Fitting a nanobody to 3-dehydroquinate dehydratase

A proline sits beside a leucine in a surface loop of the target, 3-dehydroquinate dehydratase from Chloroflexota. Nearby helices and an alanine-rich stretch complete the site. All structures and binding outcomes here are computed by a predictive model, not measured.

Target sequence: MMRVLLINGPNLNKLGTRKPEVYGTTTLEQVILKVRNHASARGATLVDFQSNHEGAIIDWLQEMAGGADGIVINPGGLAHYSVALRDALEDTNLPVVEIHISDPATREDFRHRFVTATAAAATVTGKGWRGYLEAVDRLAEIVERSRKQ

Starting nanobody: QVQLQESGGGLVQAGGSLRLSCAASGGTVSNSAMAWFRQAPGKAREFAAGITGKFNVTDYEDSVKGRFTISRDNAKNTMYLQMNSLKPEDTAVYYCAAARPGVLQVQKDPSGYAYWGKGTQVTVSS

A model of the two together, with the target as the first chain:
């Protein structure tokens, strides 16, 4: 049974109401339910966490990583600046797939740096909430490949 | 300072195979994404295949999928590109590239790579 950590960073608790032209109208709670069902169909369990606080995300990763097989993370704005989160992800020694609902490359210049992505095995951008499903699929492929050792 | 050296290029008939090697010296590359880029005459250097630091996740340009296989041997500090079913349009100088240490993700843009080999010529005759 694959165990996946799903992490959502700052402001993603407001998904569904903030900037719907960018992020759509599906709430974070609805997204998590859909992703959990998708992961379950692949034989994966999902443990999710959302925080607006960088340190809380890092503490949670440190607590939860030992029992997990991989990470899907939407770091929100932390993706562009947080060396601390980037290092925390690397330190888990777990495969990471980073997901963004919008495509940051088409937005403000300050979103064009991708600090946390350097610790990721793959990045999914610009596919709306369905990008989470793709991220789970990508992560599952990586984990399944490594288990054939 | 990491230095990369390609080998294994040459002349081969269409349908043939070649195996490229990229040996790293002056530092370990096991914690870095590595990639092969290729440059045909008069064209920009283009991504062909990449492999992540850790986890060995691979990515390929569409025109080489199923024909090319990237791999790495961290004990030998060496990356490989197995090229099968070669076509004349595969003719190019092939460059080995490595990202800075700790950058695990394969990037398709050459700007994502800090270390480059001098290239090896692959020529596929019809």
């Amino acid at each position: 049974m694959m165990r996946v950590l799903l992490i959502n960073g700052p402001n993603l608790n407001k998904l569904g109401t903030r900037k719907p032209e960018v992020y759509g109208t599906t709430t974070l709670e609805q997204v998590i339910l859909k992703v959990r069902n998708h992961a379950s169909a692949r034989g994966a369990t999902l443990v999710d966490f959302q925080s607006n606080h960088e340190g809380a995300i890092i503490d949670w990763l440190q607590e939860m990583a030992g029992g997990a097989d991989g990470i899907v993370i939407n770091p929100g704005g932390l993706a562009h600046y947080s060396v601390a989160l980037r290092d925390a992800l690397e330190d888990t020694n777990l495969p990471v797939v980073e997901i963004h609902i919008s495509d940051p490359a088409t937005r403000e210049d300050f979103r064009h740096r991708f600090v946390t992505a350097t610790a990721a095995a793959a990045t999914v951008t610009g596919k709306g909430w369905r990008g989470y499903l793709e991220a789970v699929d990508r992560l599952a492929e990586i984990v399944e490949r490594s288990r054939k050792q | 300072q990491v230095q990369l050296q390609e080998s294994g290029g040459g002349l081969v008939q269409a349908g043939g195979s070649l195996r490229l090697s990229c040996a790293a010296s002056g530092g370990t590359v096991s914690n870095s994404a590595m990639a092969w880029f290729r440059q045909a005459p008069g064209k920009a250097r283009e991504f062909a295949a990449g492999i992540t630091g850790k986890f060995n996740v691979t990515d390929y340009e569409d025109s080489v999928k199923g024909r090319f296989t990237i791999s790495r041997d961290n004990a030998k500090n060496t990356m490989y590109l197995q090229m099968n079913s070669l076509k004349p349009e595969d003719t190019a100088v092939y460059y080995c590239a490595a990202a800075r240490p700790g950058v695990l993700q394969v990037q398709k843009d050459p700007s994502g790579y800090a270390y480059w080999g001098k290239g090896t010529q692959v020529t596929v005759s019809s």

Numbering is sequential along each chain, with no antibody scheme. Each trial mutates the template, meaning the best binder so far, and is compared with it.

In the binder's CDR2 loop, Lys54 hydrogen-bonds to the target's Asn93, and Val57 rests against its Ile142. K54N with V57L: keep or toss?

Prediction: Toss; binding worsens sharply. The model cannot place this variant reliably, and either mutation could be responsible.

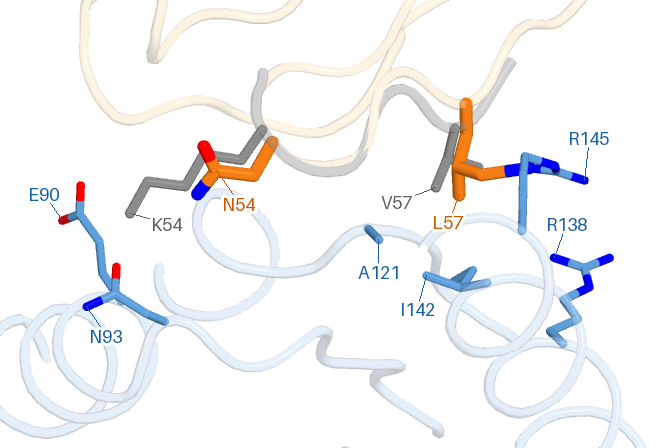
K54N and V57L near target Asn93 and Ile142, with old side chains gray, new ones orange and target residues blue. Only one of the repeated predictions is pictured each time, with dashes for its possible hydrogen bonds; some don't hold up in repeat predictions, and the text doesn't count them.

The next trial pairs V57L, again beside target Ile142, with G102L in CDR3, where the glycine's backbone hydrogen-bonds to target Arg86. Is this a gain, a loss or neutral?

Prediction: A large loss, with no dependable bound structure. Leucine may crowd a spot that suits glycine, though V57L could also be at fault.

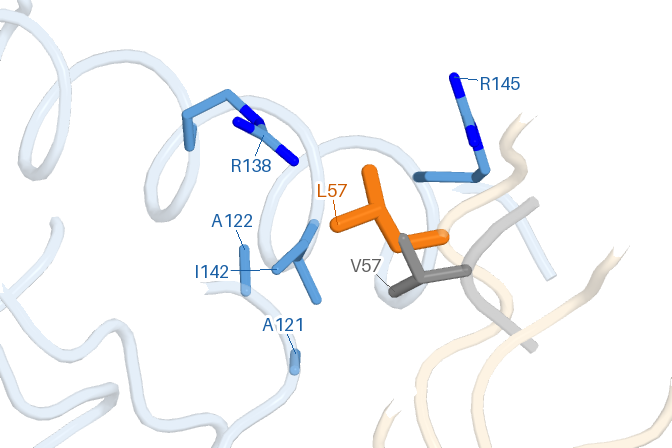
V57L near target Ala121 and Ile142.

Binder Phe55 lies against target Leu94 and Pro95. Do F55L and G102T, the latter at the Arg86 contact, together improve binding?

Prediction: No, it declines steeply, and the placement is uncertain. Losing a flat ring or losing glycine's flexibility might each explain it.

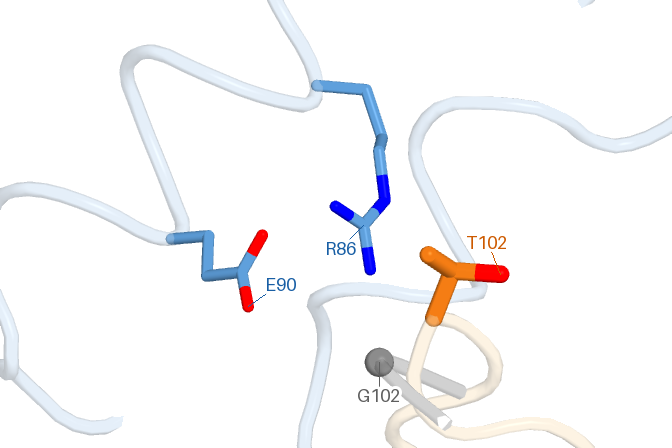
G102T laid onto the template's pose, near target Arg86 and Glu90.

K54R alters the partner of target Asn93, while F55Q puts an amide where the ring meets Leu94 and Pro95. Is this variant a weaker or stronger partner?

Prediction: Much weaker, it appears, with no settled position. Polar glutamine seems a poor match for that nonpolar patch, but it is not tested alone.

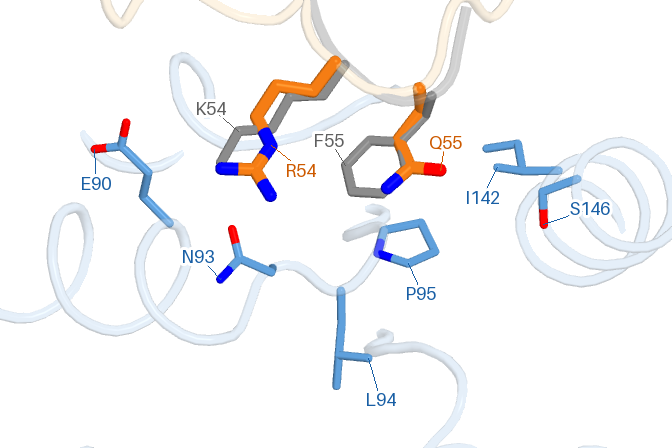
K54R and F55Q laid onto the template's pose, near target Asn93, Leu94 and Pro95.

Asn31, in the binder's CDR1, only grazes target Glu90. Is N31T, combined with F55Y at the Leu94 and Pro95 contact, likely to hurt?

Prediction: Yes, badly, and no trustworthy complex emerges. Tyrosine's hydroxyl may be costly to bury, though N31T could share the blame.

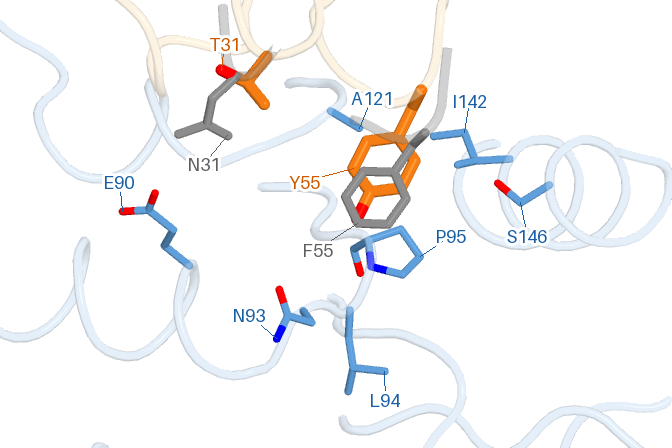
N31T and F55Y near target Glu90, Leu94 and Pro95.

Binder Leu104 touches target Ala119 and makes a backbone-to-backbone hydrogen bond with Thr118. If only improvements are worth making, does L104S with V57D, beside Ile142, qualify?

Prediction: It doesn't; binding drops a long way and the pose is unresolved. A charge against isoleucine is one plausible cause, and serine's small size another.

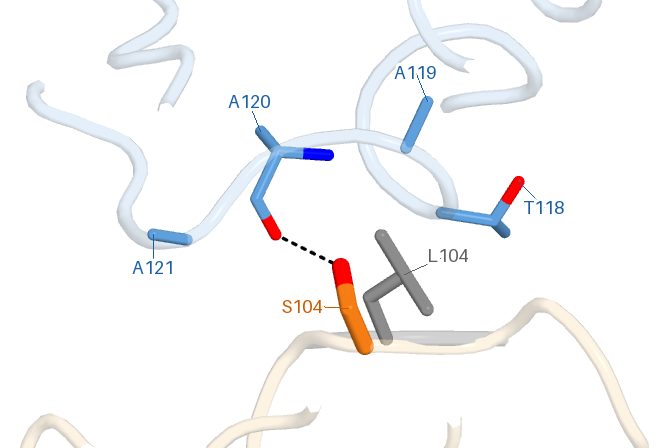
L104S near target Thr118 and Ala119.

Binder Thr52 sits against target Ala121. T52V swaps its hydroxyl for a methyl: keep or toss?

Prediction: Toss; binding worsens, and the docking is unsure. The shapes are nearly identical, so the hydroxyl may matter, although the contacts do not show how.

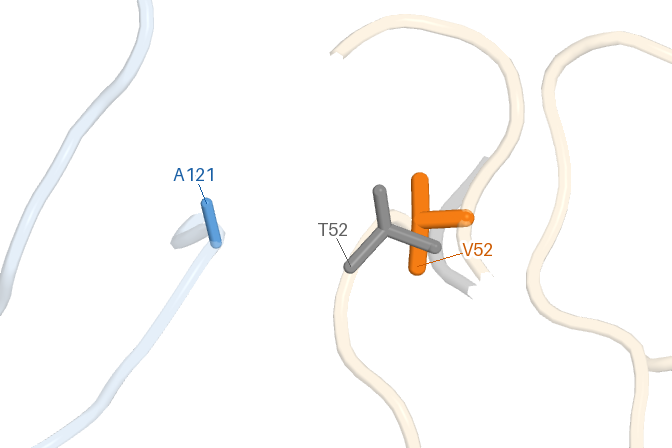
T52V beside target Ala121.

V57Y replaces the small side chain touching target Ile142 with an aromatic ring. Gain, loss or neutral?

Prediction: A large loss, without a credible pose. Since leucine and aspartate also appear in losing variants, this spot probably prefers something compact and nonpolar.

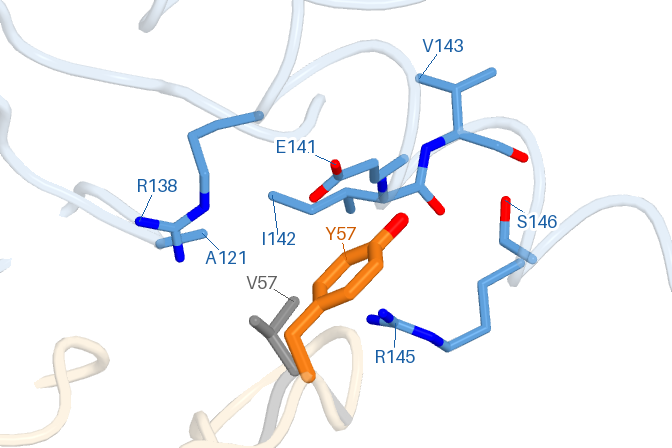
V57Y laid onto the template's pose, near target Arg138, Ile142 and Arg145.

F55I puts a branched side chain in place of the ring on target Leu94 and Pro95. Does binding improve?

Prediction: No, it declines, and the model is unsure where the binder sits. Being nonpolar is apparently not enough; a flat face may cover proline better.

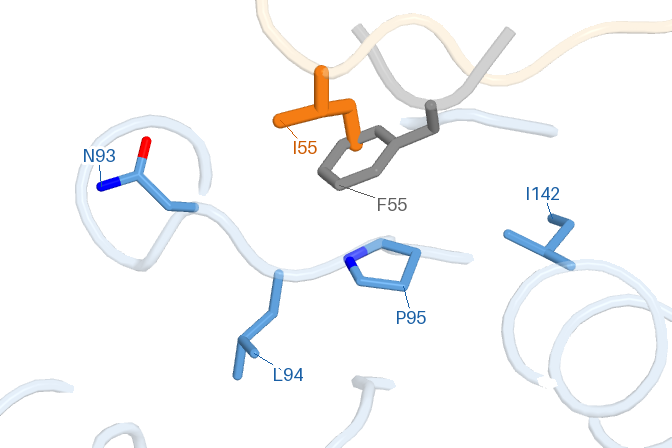
F55I near target Leu94 and Pro95.

F55W enlarges that same ring, and N56D changes a binder asparagine that just brushes target Arg145. Weaker or stronger?

Prediction: Stronger, it appears, so this becomes the template. Trp55 keeps Leu94 and Pro95 and also reaches the target's Ala121 and Ile142, while binder Gln105 picks up Ala121. Asp56 has no lasting contact. Broader nonpolar coverage is the likely reason, though the two mutations are not separated.

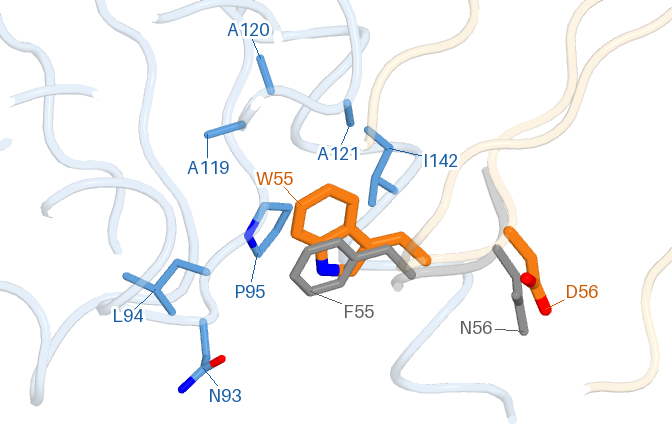
F55W and N56D, with target Leu94, Pro95, Ala121 and Ile142.

In this template, CDR3's Gln105 touches target Ala121 and Ala122, and hydrogen-bonds to Thr123 and the backbones of Ala117 and Thr123. Is Q105W likely to hurt?

Prediction: Yes, severely, leaving no reliable pose. Tryptophan probably is too bulky and cannot reproduce the amide's bonds.

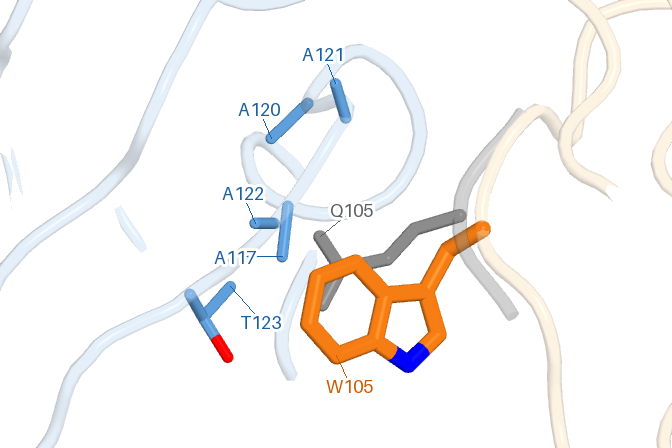
Q105W near target Ala117, Ala122 and Thr123.

Q105Y offers a smaller ring with a hydroxyl in place of the glutamine bonded to target Ala117 and Thr123. Does it qualify as an improvement?

Prediction: It doesn't; binding falls heavily, and placement is again doubtful. Aromatic rings seem ill suited to this position.

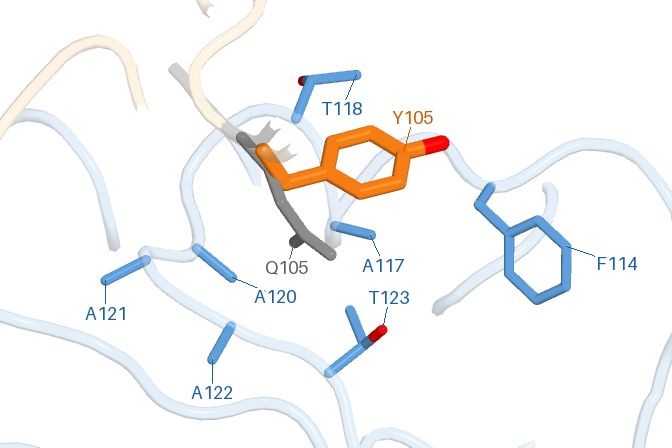
Q105Y near target Ala117, Ala121 and Thr123.

Binder Val103 leans on target Thr118. V103I lengthens it, while Q105N shortens the amide that reaches Ala117 and Thr123. Keep or toss?

Prediction: Keep; binding improves, and both mutations enter the template. Ile103 stays on Thr118. Asn105 gives up the glutamine's hydrogen bonds and nestles against Ala117 and Thr118, and binder Trp55 gains a backbone hydrogen bond to target Arg145. A snugger fit around Thr118 may outweigh the lost bonds, but neither mutation can be credited alone.

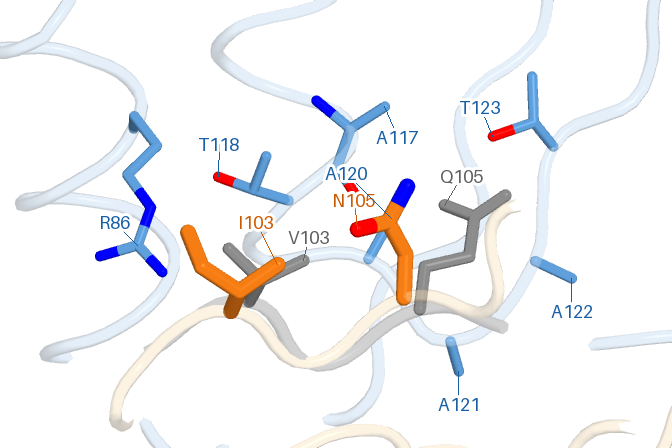
V103I and Q105N near target Ala117, Thr118 and Thr123.

N105S shrinks the residue now touching target Ala117 and Thr118. Gain, loss or neutral?

Prediction: A large loss. Ser105 retains Thr118 but loses Ala117, suggesting that this position can be underfilled as well as overfilled.

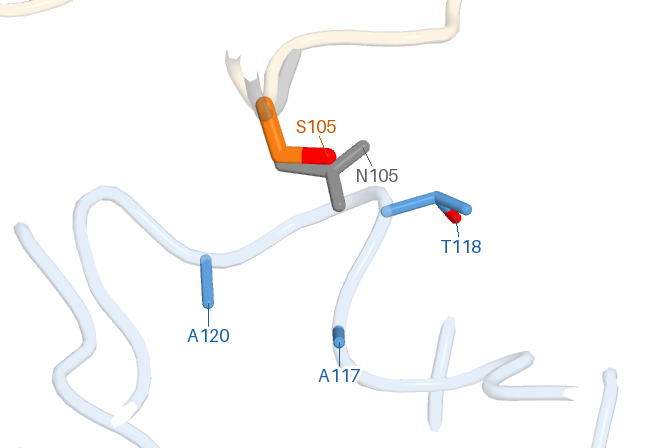
N105S near target Ala117 and Thr118.

By now binder Lys54 hardly meets target Asn93. Does K54R, together with N105D at the Ala117 and Thr118 contact, improve binding?

Prediction: No, it declines. Arg54 forms a salt bridge with target Glu90 and hydrogen-bonds to its backbone, while Asp105 keeps the asparagine's contacts. The contacts alone do not explain the loss; partly burying aspartate's charge might cost more than the bridge returns.

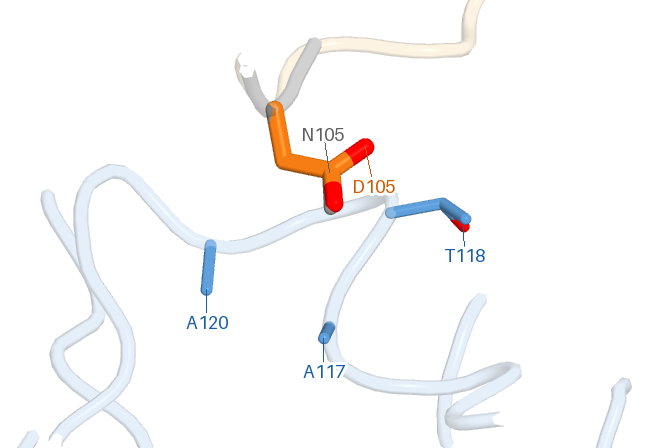
N105D near target Ala117 and Thr118.

L104N makes polar the leucine that touches target Ala119 and pairs its backbone with Thr118. Weaker or stronger?

Prediction: Stronger, it appears, and the template takes it up. Asn104 preserves both contacts and adds a hydrogen bond to the backbone of target Ala120. The amide probably keeps leucine's reach while satisfying a polar group that leucine cannot.

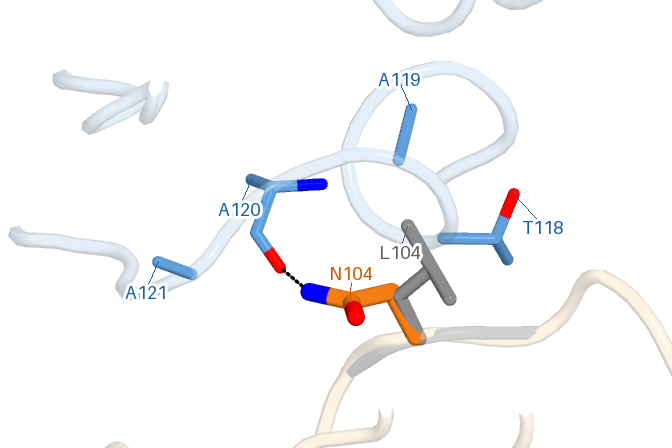
L104N near target Thr118, Ala119 and Ala120.

I103P alters the residue against target Thr118, and N104S shortens the one bonded to Thr118 and Ala120. Is the pair likely to hurt?

Prediction: Yes, greatly, and no convincing complex forms. Proline may distort the backbone pairing, or serine may fall short of Ala120.

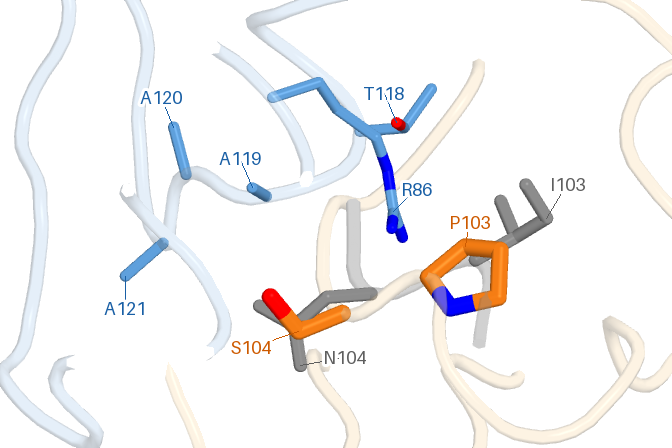
I103P and N104S near target Thr118 and Ala120.

The best design carries F55W, N56D, V103I, L104N and Q105N. It is predicted to bind far better than the start, with moderate confidence in the modelled interface.

Final nanobody: QVQLQESGGGLVQAGGSLRLSCAASGGTVSNSAMAWFRQAPGKAREFAAGITGKWDVTDYEDSVKGRFTISRDNAKNTMYLQMNSLKPEDTAVYYCAAARPGINNVQKDPSGYAYWGKGTQVTVSS

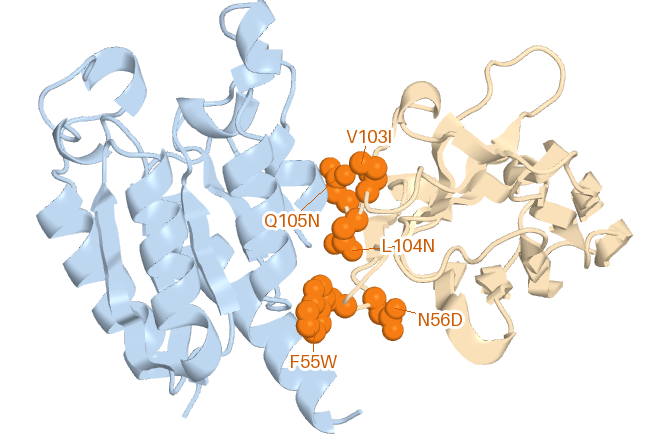
The final complex, with the target pale blue, the binder pale orange and side chains that differ from the start as orange spheres.

For this target, the predictions favor a broad aromatic residue at binder position 55, with tryptophan spanning the target's Leu94, Pro95, Ala121 and Ile142. It is flanked by compact Thr52 on Ala121 and Val57 on Ile142. In CDR3, they favor Gly102 bonding through its backbone to target Arg86, a branched nonpolar residue at 103 against Thr118, and asparagines at 104 and 105. The first bonds to the backbones of Thr118 and Ala120, and the second fits against Ala117 and Thr118.

Single mutations argue against valine at 52, isoleucine at 55, tyrosine at 57, and aromatic rings or serine at 105. Paired mutations raise more tentative doubts about replacing Gly102, and about proline at 103, serine at 104 and charge at 57 or 105. Overall, the predictions favor close-fitting side chains and hydrogen bonds to the target's backbone.